# Side-chain swaps in a minibinder against a GNAT family N-acetyltransferase

This site on a GNAT family N-acetyltransferase sets hydrophobic side chains beside polar loops and a lysine-rich stretch. A binder must cover the oily surface while accommodating the charges around it. All structures and binding effects described here are computed, not measured.

Target sequence: MSDSEYPQMKTLETRNCILRPASLDDVEDFFDCYKNKIVVKHLPFSEHKSLEDTRKFIKSFFLNPYKKGKIGHFAIVYKRDNKVIGNMGFNNINPKALEAEIGICINPSYWGHDFATEITKRVIQYGFRELNLNKIIAITYEENQNSTKSLDLLGFKCTGKYIKKIHTGNTVKNVPCYQYELKKQ

Starting binder: MSEKVKKLLKKVRKEFKYPFDSKEFFGYAINQKVQESDKFTKEEKELFDELFENNDDDELYELIYP

Co-folded model of the target and the binder:
């Protein structure tokens, strides 16, 4: 890792993956992920249509927070293929409450391999042990039963249900969501 | 701030009246909507893309929705 560029972003390791800062060199692998409509189904933007879309996304979603000194999302490198297969990290850290929301995206070609559980477990450990968080929050969509099972296996408890409004041009999509929480200890 | 930028921001505000529940992805998402819209000229799209490149999500949000 280039410690001099984004010193707050560590490299984390799991059995099968490396979690490291994203960079513009990852553009093709992130495009392979975000070109898929299923990946962006509940996001406020459409699937990527070009490498340029992905470069703008990398700058905005990963690099801008890094430049502000924030701990954000890591690129997930699958060791076997030496390929970025998605991203995982913190969408928001509340430094007063010591609470953070996590999010994950995995390329659909790599679903069904338990990567999400493995990676989430490592990020949880990092959040509690090194960032001294008291609570980690995950938001799932009602339609995504695999995410719910992974969170349950990791000890998360459902604490709420709400409707998320997603604006798509001239329309609003109301999406039922569940809030899951994991407390330290 | 230039008069062209002020006019553009008013136009964007009119076309996209606070489109998101959260500020996650805001900058990327609003820029994508502007670039894909047929209601903005090539010059306006280039100017907005520059605003997107030079501002993080919070800064861009405050420019559009002061």
């Amino acid at each position: 890792m280039s410690d001099s560029e984004y010193p707050q972003m560590k490299t984390l390791e799991t059995r099968n993956c490396i979690l490291r800062p994203a960079s513009l060199d990852d553009v093709e692998d992130f495009f392979d992920c975000y070109k898929n409509k299923i990946v962006v189904k509940h996001l406020p933007f459409s699937e990527h249509k070009s490498l340029e879309d992905t470069r703008k996304f990398i700058k905005s979603f990963f690099l801008n927070p890094y430049k502000k000194g924030k701990i954000g999302h890591f690129a997930i490198v699958y060791k076997r293929d030496n390929k970025v297969i998605g991203n995982m990290g913190f969408n928001n850290i509340n430094p007063k409450a010591l609470e953070a929301e996590i999010g994950i995206c995995i390329n659909p070609s790599y679903w069904g391999h338990d990567f999400a559980t493995e990676i989430t477990k490592r990020v949880i450990q990092y959040g509690f042990r090194e960032l001294n968080l008291n609570k980690i929050i995950a938001i799932t969509y009602e339609e995504n039963q695999n995410s719910t099972k992974s969170l349950d296996l990791l000890g998360f408890k459902c604490t709420g249900k709400y409707i998320k409004k997603i604006h798509t041009g001239n329309t609003v999509k109301n999406v039922p969501c569940y809030q899951y929480e994991l407390k330290k200890q | 701030m230039s008069e062209k930028v002020k006019k553009l921001l008013k136009k964007v505000r009119k076309e996209f009246k606070y489109p998101f529940d959260s500020k996650e992805f805001f900058g990327y998402a609003i820029n994508q909507k502007v670039q894909e819209s047929d209601k903005f000229t090539k010059e306006e799209k280039e100017l907005f893309d520059e605003l997107f490149e030079n501002n993080d999500d919070d800064e861009l949000y405050e420019l559009i929705y002061p």

The 66-residue binder initially rests Phe25, in a loop, against target Leu43, Pro44, Phe45, Phe57 and Phe61. Its Tyr28, in helix 2, meets target Phe45, His48, Lys56 and Phe57, while its acidic residues pair with target lysines. Each step swaps binder residues in the parent sequence, the best design so far, and is judged against it. Swaps come in groups, so explanations are inferences.

## Tyrosine 18 to serine, glutamate 24 to histidine, glutamine 32 to lysine

These swaps are predicted to impair binding sharply. In helix 2, Lys32 forms a salt bridge with target Asp53 but abandons glutamine's hold on target Phe45 and the Ser46 backbone. In the loop, Ser18 loses a faint contact with target His167, while His24 reaches target Phe61 and hydrogen-bonds to target Asn91. The gains apparently fail to offset the losses.

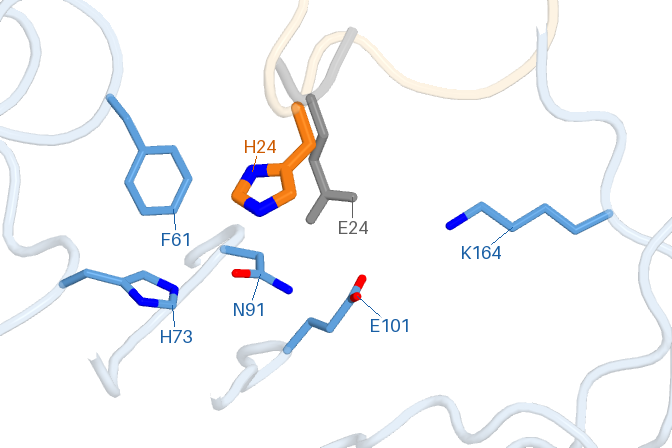
Glutamate 24 to histidine near target Phe61 and Asn91, with the old side chain gray, the new one orange and target residues blue. These views use one predicted model apiece and draw its polar contacts as dashes; the discussion ignores those that don't recur across predictions.

## Glutamate 24 to tyrosine, glutamine 32 to tyrosine, aspartate 57 to serine

This step is predicted to impair binding. Tyr24 adds contact with target Phe61, Tyr32 stays against target Phe45 and Ser46, and Ser57, in helix 4, remains peripheral. However, binder position 32 loses its hydrogen bond to the target backbone, and binder Tyr28 no longer lies against target His48.

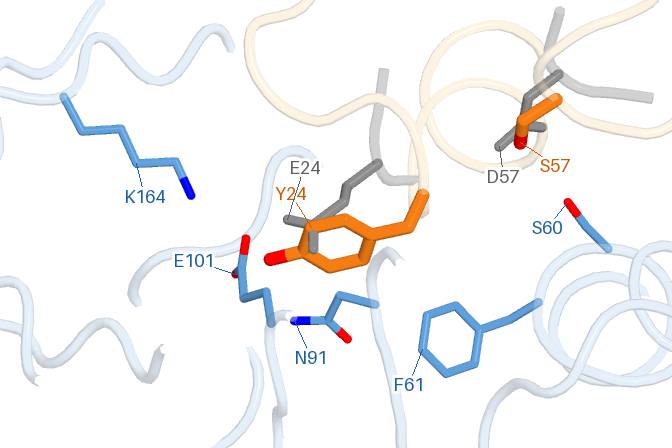
Glutamate 24 to tyrosine and aspartate 57 to serine, with target Ser60, Phe61 and Asn91.

## Glutamate 24 to aspartate, phenylalanine 25 to tyrosine, glutamine 32 to glutamate

Predicted binding is essentially unchanged, and the parent sequence stays. Tyr25 and Glu32 preserve their predecessors' contacts. Asp24 still touches target Asn91 but sits near target Glu101, where repulsion may cancel gains elsewhere.

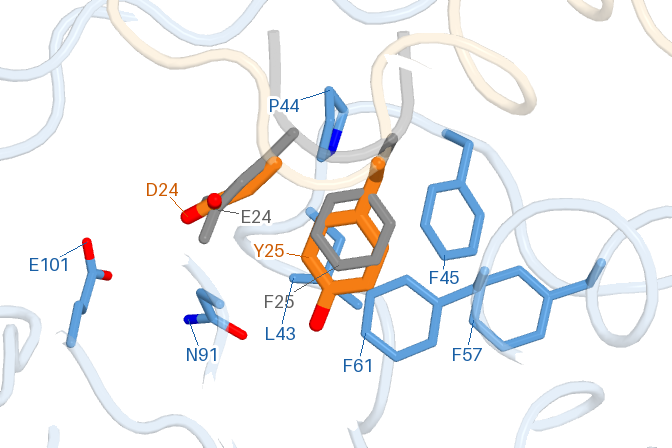
Phenylalanine 25 to tyrosine and glutamate 24 to aspartate, with target Phe45, Phe61, Asn91 and Glu101.

## Phenylalanine 25 to valine, lysine 33 to leucine, aspartate 49 to tyrosine

Together these are predicted to impair binding severely. The variant cannot be placed reliably, so only the old contacts offer clues. Valine is much smaller than the ring covering the hydrophobic patch. The other swaps replace the binder's hydrogen-bond partner for the target His167 backbone and remove its helix 3 charge opposite target Lys56.

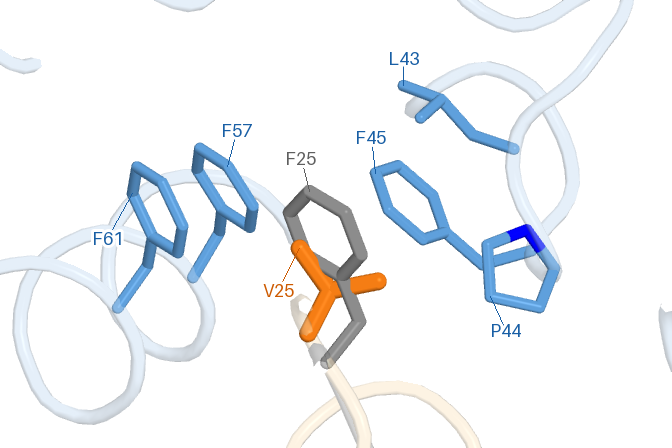
Phenylalanine 25 to valine, with target Leu43, Pro44, Phe45, Phe57 and Phe61.

## Phenylalanine 20 to tyrosine, glutamine 32 to proline, aspartate 56 to arginine

The combination is predicted to impair binding greatly, and its position on the target is uncertain. Proline may distort helix 2, and arginine puts a positive charge where binder Asp56 pairs with target Lys68. The effect of adding a hydroxyl to binder Phe20, beside target Pro44, is unknown.

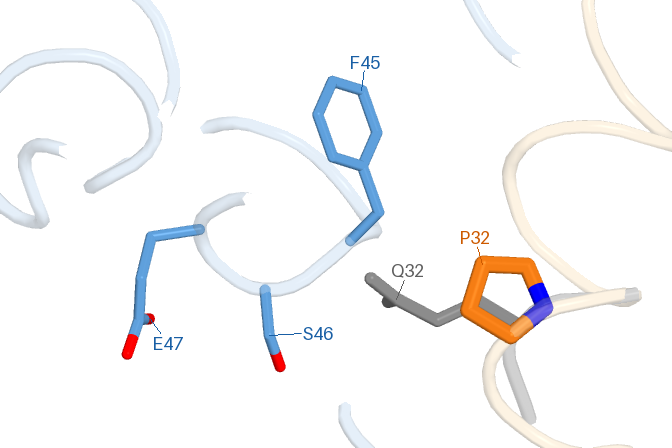
Glutamine 32 to proline, overlaid on the earlier design's pose, with target Phe45, Ser46 and Glu47.

## Proline 19 to glutamine, lysine 33 to leucine, aspartate 56 to asparagine

Here the swaps are predicted to impair binding. Binder positions 19 and 33 both lose hydrogen bonds to target His167, although Leu33 settles against target Gly169. Neutral Asn56 cannot keep the salt bridge to target Lys68.

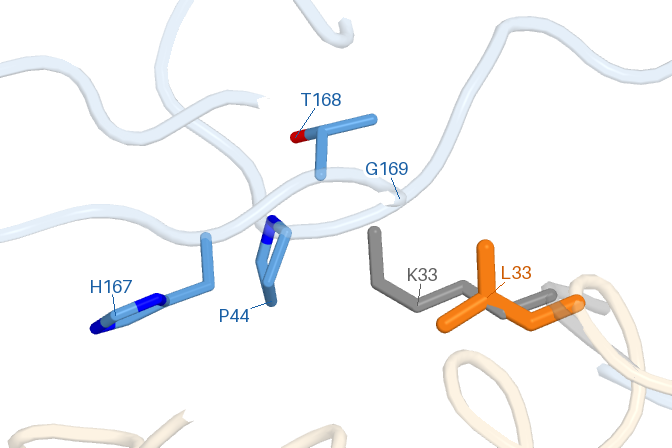
Lysine 33 to leucine, with target His167, Thr168 and Gly169.

## Aspartate 21 to proline, phenylalanine 25 to leucine, aspartate 49 to glutamate

This set is predicted to impair binding markedly. Leu25 misses target Leu43 and Phe57, suggesting that hydrophobicity without a ring's reach is insufficient. Pro21 gives up the loop's hydrogen bond to the target Lys165 backbone. Glu49 keeps the salt bridge to target Lys56, but binder Glu53 loses its bridge to target Lys59.

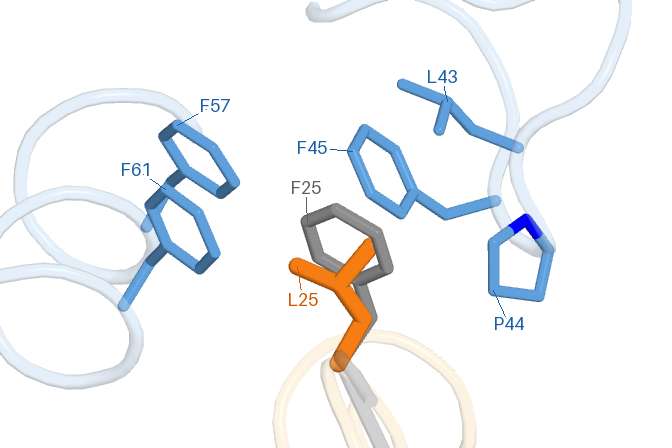
Phenylalanine 25 to leucine, with target Leu43, Pro44, Phe45, Phe57 and Phe61.

## Tyrosine 18 to histidine, glutamate 24 to threonine, glutamine 32 to glutamate

These swaps are predicted to improve binding, and all enter the parent sequence. Glu32 retains glutamine's contacts and adds a hydrogen bond to target Ser46. Thr24 still meets target Asn91, without bringing a negative charge near target Glu101, and His18 only brushes target His167. Elsewhere, the binder backbone gains hydrogen bonds to target Asn64, while binder Pro19 and Tyr28 lose theirs to target His167 and His48, respectively.

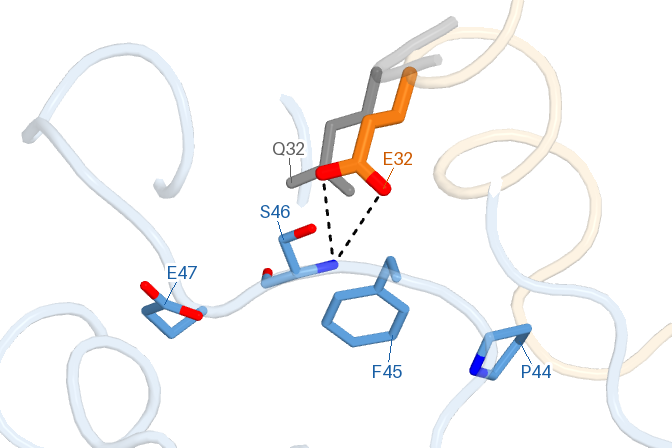
Glutamine 32 to glutamate, with target Pro44, Phe45, Ser46 and Glu47.

## Histidine 18 to alanine, tyrosine 28 to phenylalanine, aspartate 49 to glutamine

The step is predicted to impair binding heavily, and no dependable bound arrangement emerges. Since binder His18 makes little contact, the likelier causes are losing the Tyr28 hydroxyl or the charge opposite target Lys56.

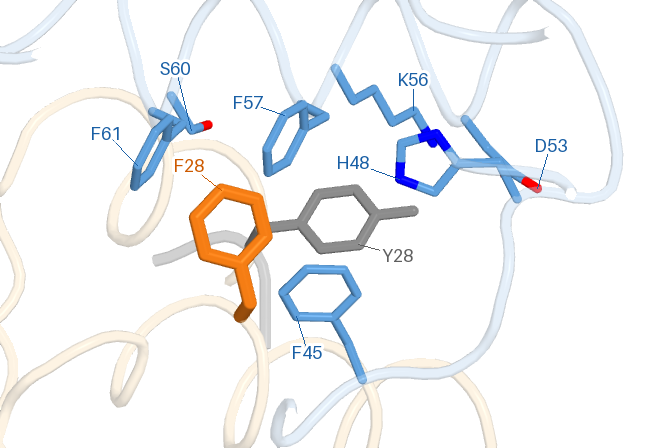
Tyrosine 28 to phenylalanine, with target Phe45, His48, Lys56 and Phe57.

## Proline 19 to histidine, phenylalanine 25 to tyrosine, phenylalanine 52 to valine

This group is predicted to improve binding and is carried forward. His19 rests against target His167, which proline only grazes. Tyr25 covers the same patch as phenylalanine. Val52, in helix 3, gives up contact with target Lys56 and Ser60 but keeps the backbone hydrogen bond to target Asn64. The histidine contact may help, though no swap is isolated.

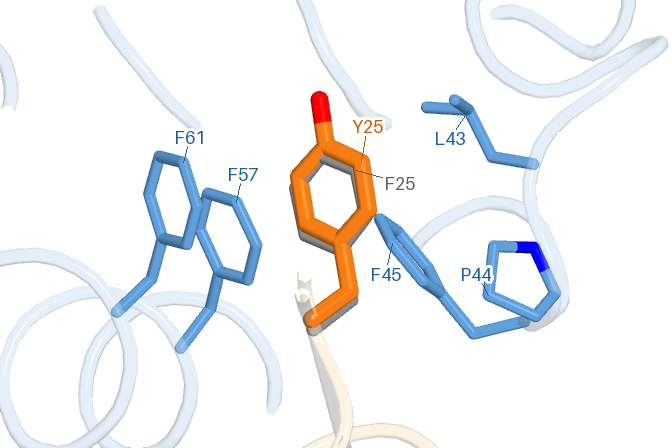
Phenylalanine 25 to tyrosine, with target Leu43, Pro44, Phe45, Phe57 and Phe61.

## Glutamate 32 to glutamine, aspartate 56 to glutamate, aspartate 57 to valine

These changes are predicted to impair binding, for reasons the contacts leave unclear. Gln32 preserves glutamate's contacts, and Glu56 keeps a salt bridge to target Lys70 while leaving target Asn64. Val57 loses a marginal contact with target Ser60. Reduced negative charge could contribute.

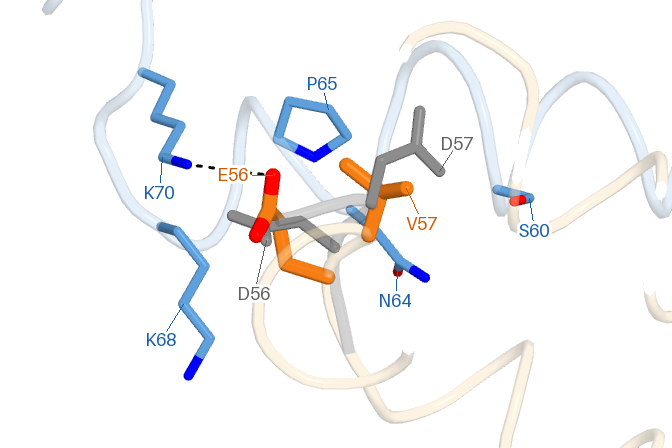
Aspartate 56 to glutamate and aspartate 57 to valine, with target Ser60, Asn64, Lys68 and Lys70.

## Phenylalanine 20 to tyrosine, glutamate 53 to glutamine, aspartate 58 to serine

Together the swaps are predicted to impair binding. Gln53 and Ser58 forfeit salt bridges to target Lys59 and Lys70, respectively, suggesting that these charges matter. Tyr20 meets target His167, while binder His19 loses that contact.

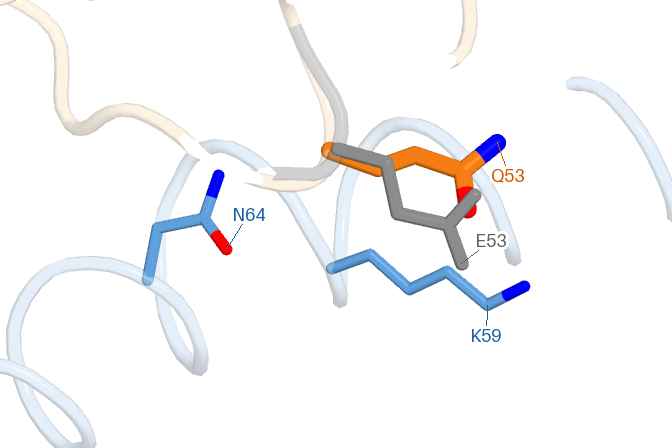
Glutamate 53 to glutamine, with target Lys59 and Asn64.

## Phenylalanine 20 to methionine, tyrosine 28 to glutamate, glutamate 32 to arginine

This variant is predicted to impair binding substantially. Glu28 hydrogen-bonds to target His48 but loses target Lys56 and Ser60. Arg32 hydrogen-bonds to target Ser46 but leaves target Phe45, and Met20 stays marginal. Polar bonds seem a poor substitute for close packing here.

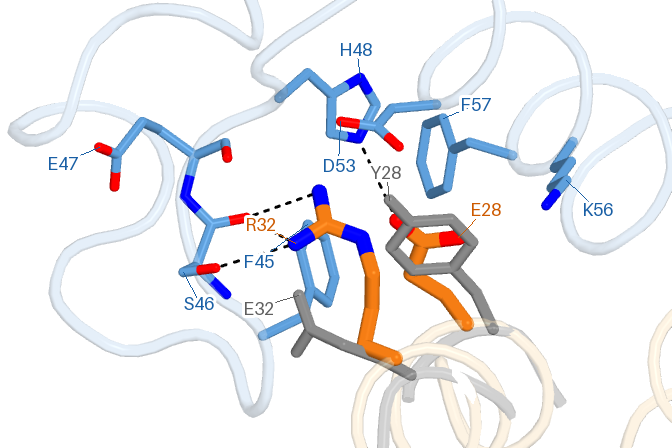
Tyrosine 28 to glutamate and glutamate 32 to arginine, with target Phe45, Ser46, His48 and Lys56.

## Tyrosine 25 to tryptophan, tyrosine 28 to glycine, glutamate 32 to glutamine

The set is predicted to impair binding strongly. Trp25 keeps the hydrophobic patch and extends to target Tyr34, and Gln32 holds its contacts. Gly28 loses nearly everything tyrosine touches and may destabilize helix 2, so tryptophan's own effect remains unknown.

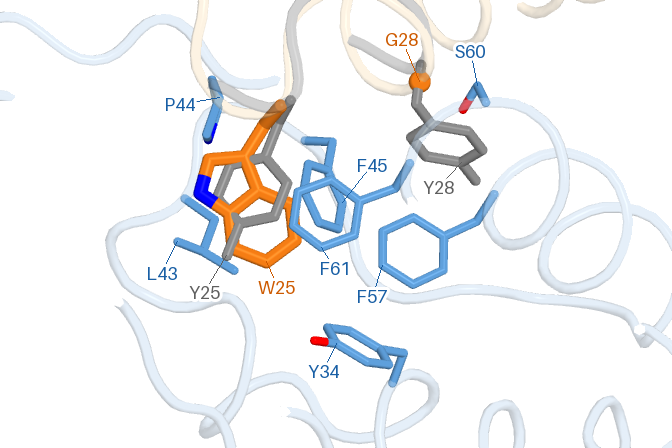
Tyrosine 25 to tryptophan and tyrosine 28 to glycine, with target Tyr34, Phe45, Phe57 and Phe61.

## Tyrosine 25 to asparagine, glutamate 32 to serine, lysine 33 to glycine

These smaller residues are predicted to impair binding severely. Asn25 falls short of target Leu43 and Phe57, Ser32 loses target Ser46, and Gly33 cannot hold the target His167 backbone.

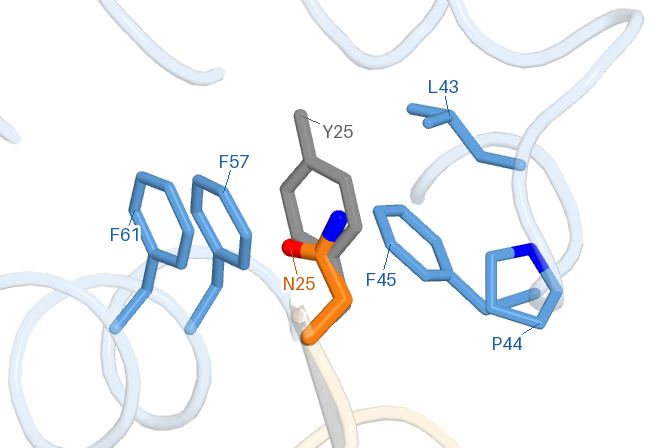
Tyrosine 25 to asparagine, with target Leu43, Pro44, Phe45, Phe57 and Phe61.

## What the target wants from a binder

The best design carries His18, His19, Thr24, Tyr25, Glu32 and Val52. It is predicted to bind far better than the starting binder, with a confidently modelled interface.

Final binder: MSEKVKKLLKKVRKEFKHHFDSKTYFGYAINEKVQESDKFTKEEKELFDELVENNDDDELYELIYP

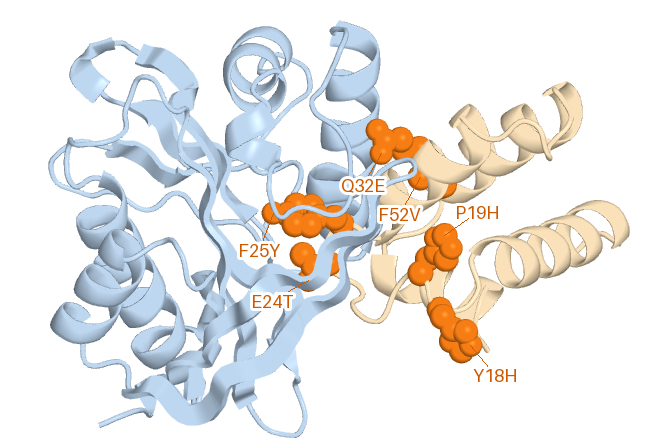
The final complex, with the target pale blue, the binder pale orange and side chains that differ from the start as orange spheres.

The predictions favor an aromatic core: phenylalanine or tyrosine at binder position 25 to span the hydrophobic patch, and tyrosine at 28 against target Phe45, His48, Lys56 and Phe57. At binder position 32, they favor glutamate or glutamine, which combine contact with target Phe45 and a hydrogen bond to the Ser46 backbone. Binder His19 and Lys33 engage target His167, and neutral Thr24 suits the space by target Asn91.

Around this core, the predictions favor keeping binder Asp49, Glu53, Asp56, Asp58 and Glu59 opposite the target's lysines. Though no swap is tested alone, they argue against shrinking either core ring, placing a basic residue or proline at binder position 32, and neutralizing or reversing the acidic rim.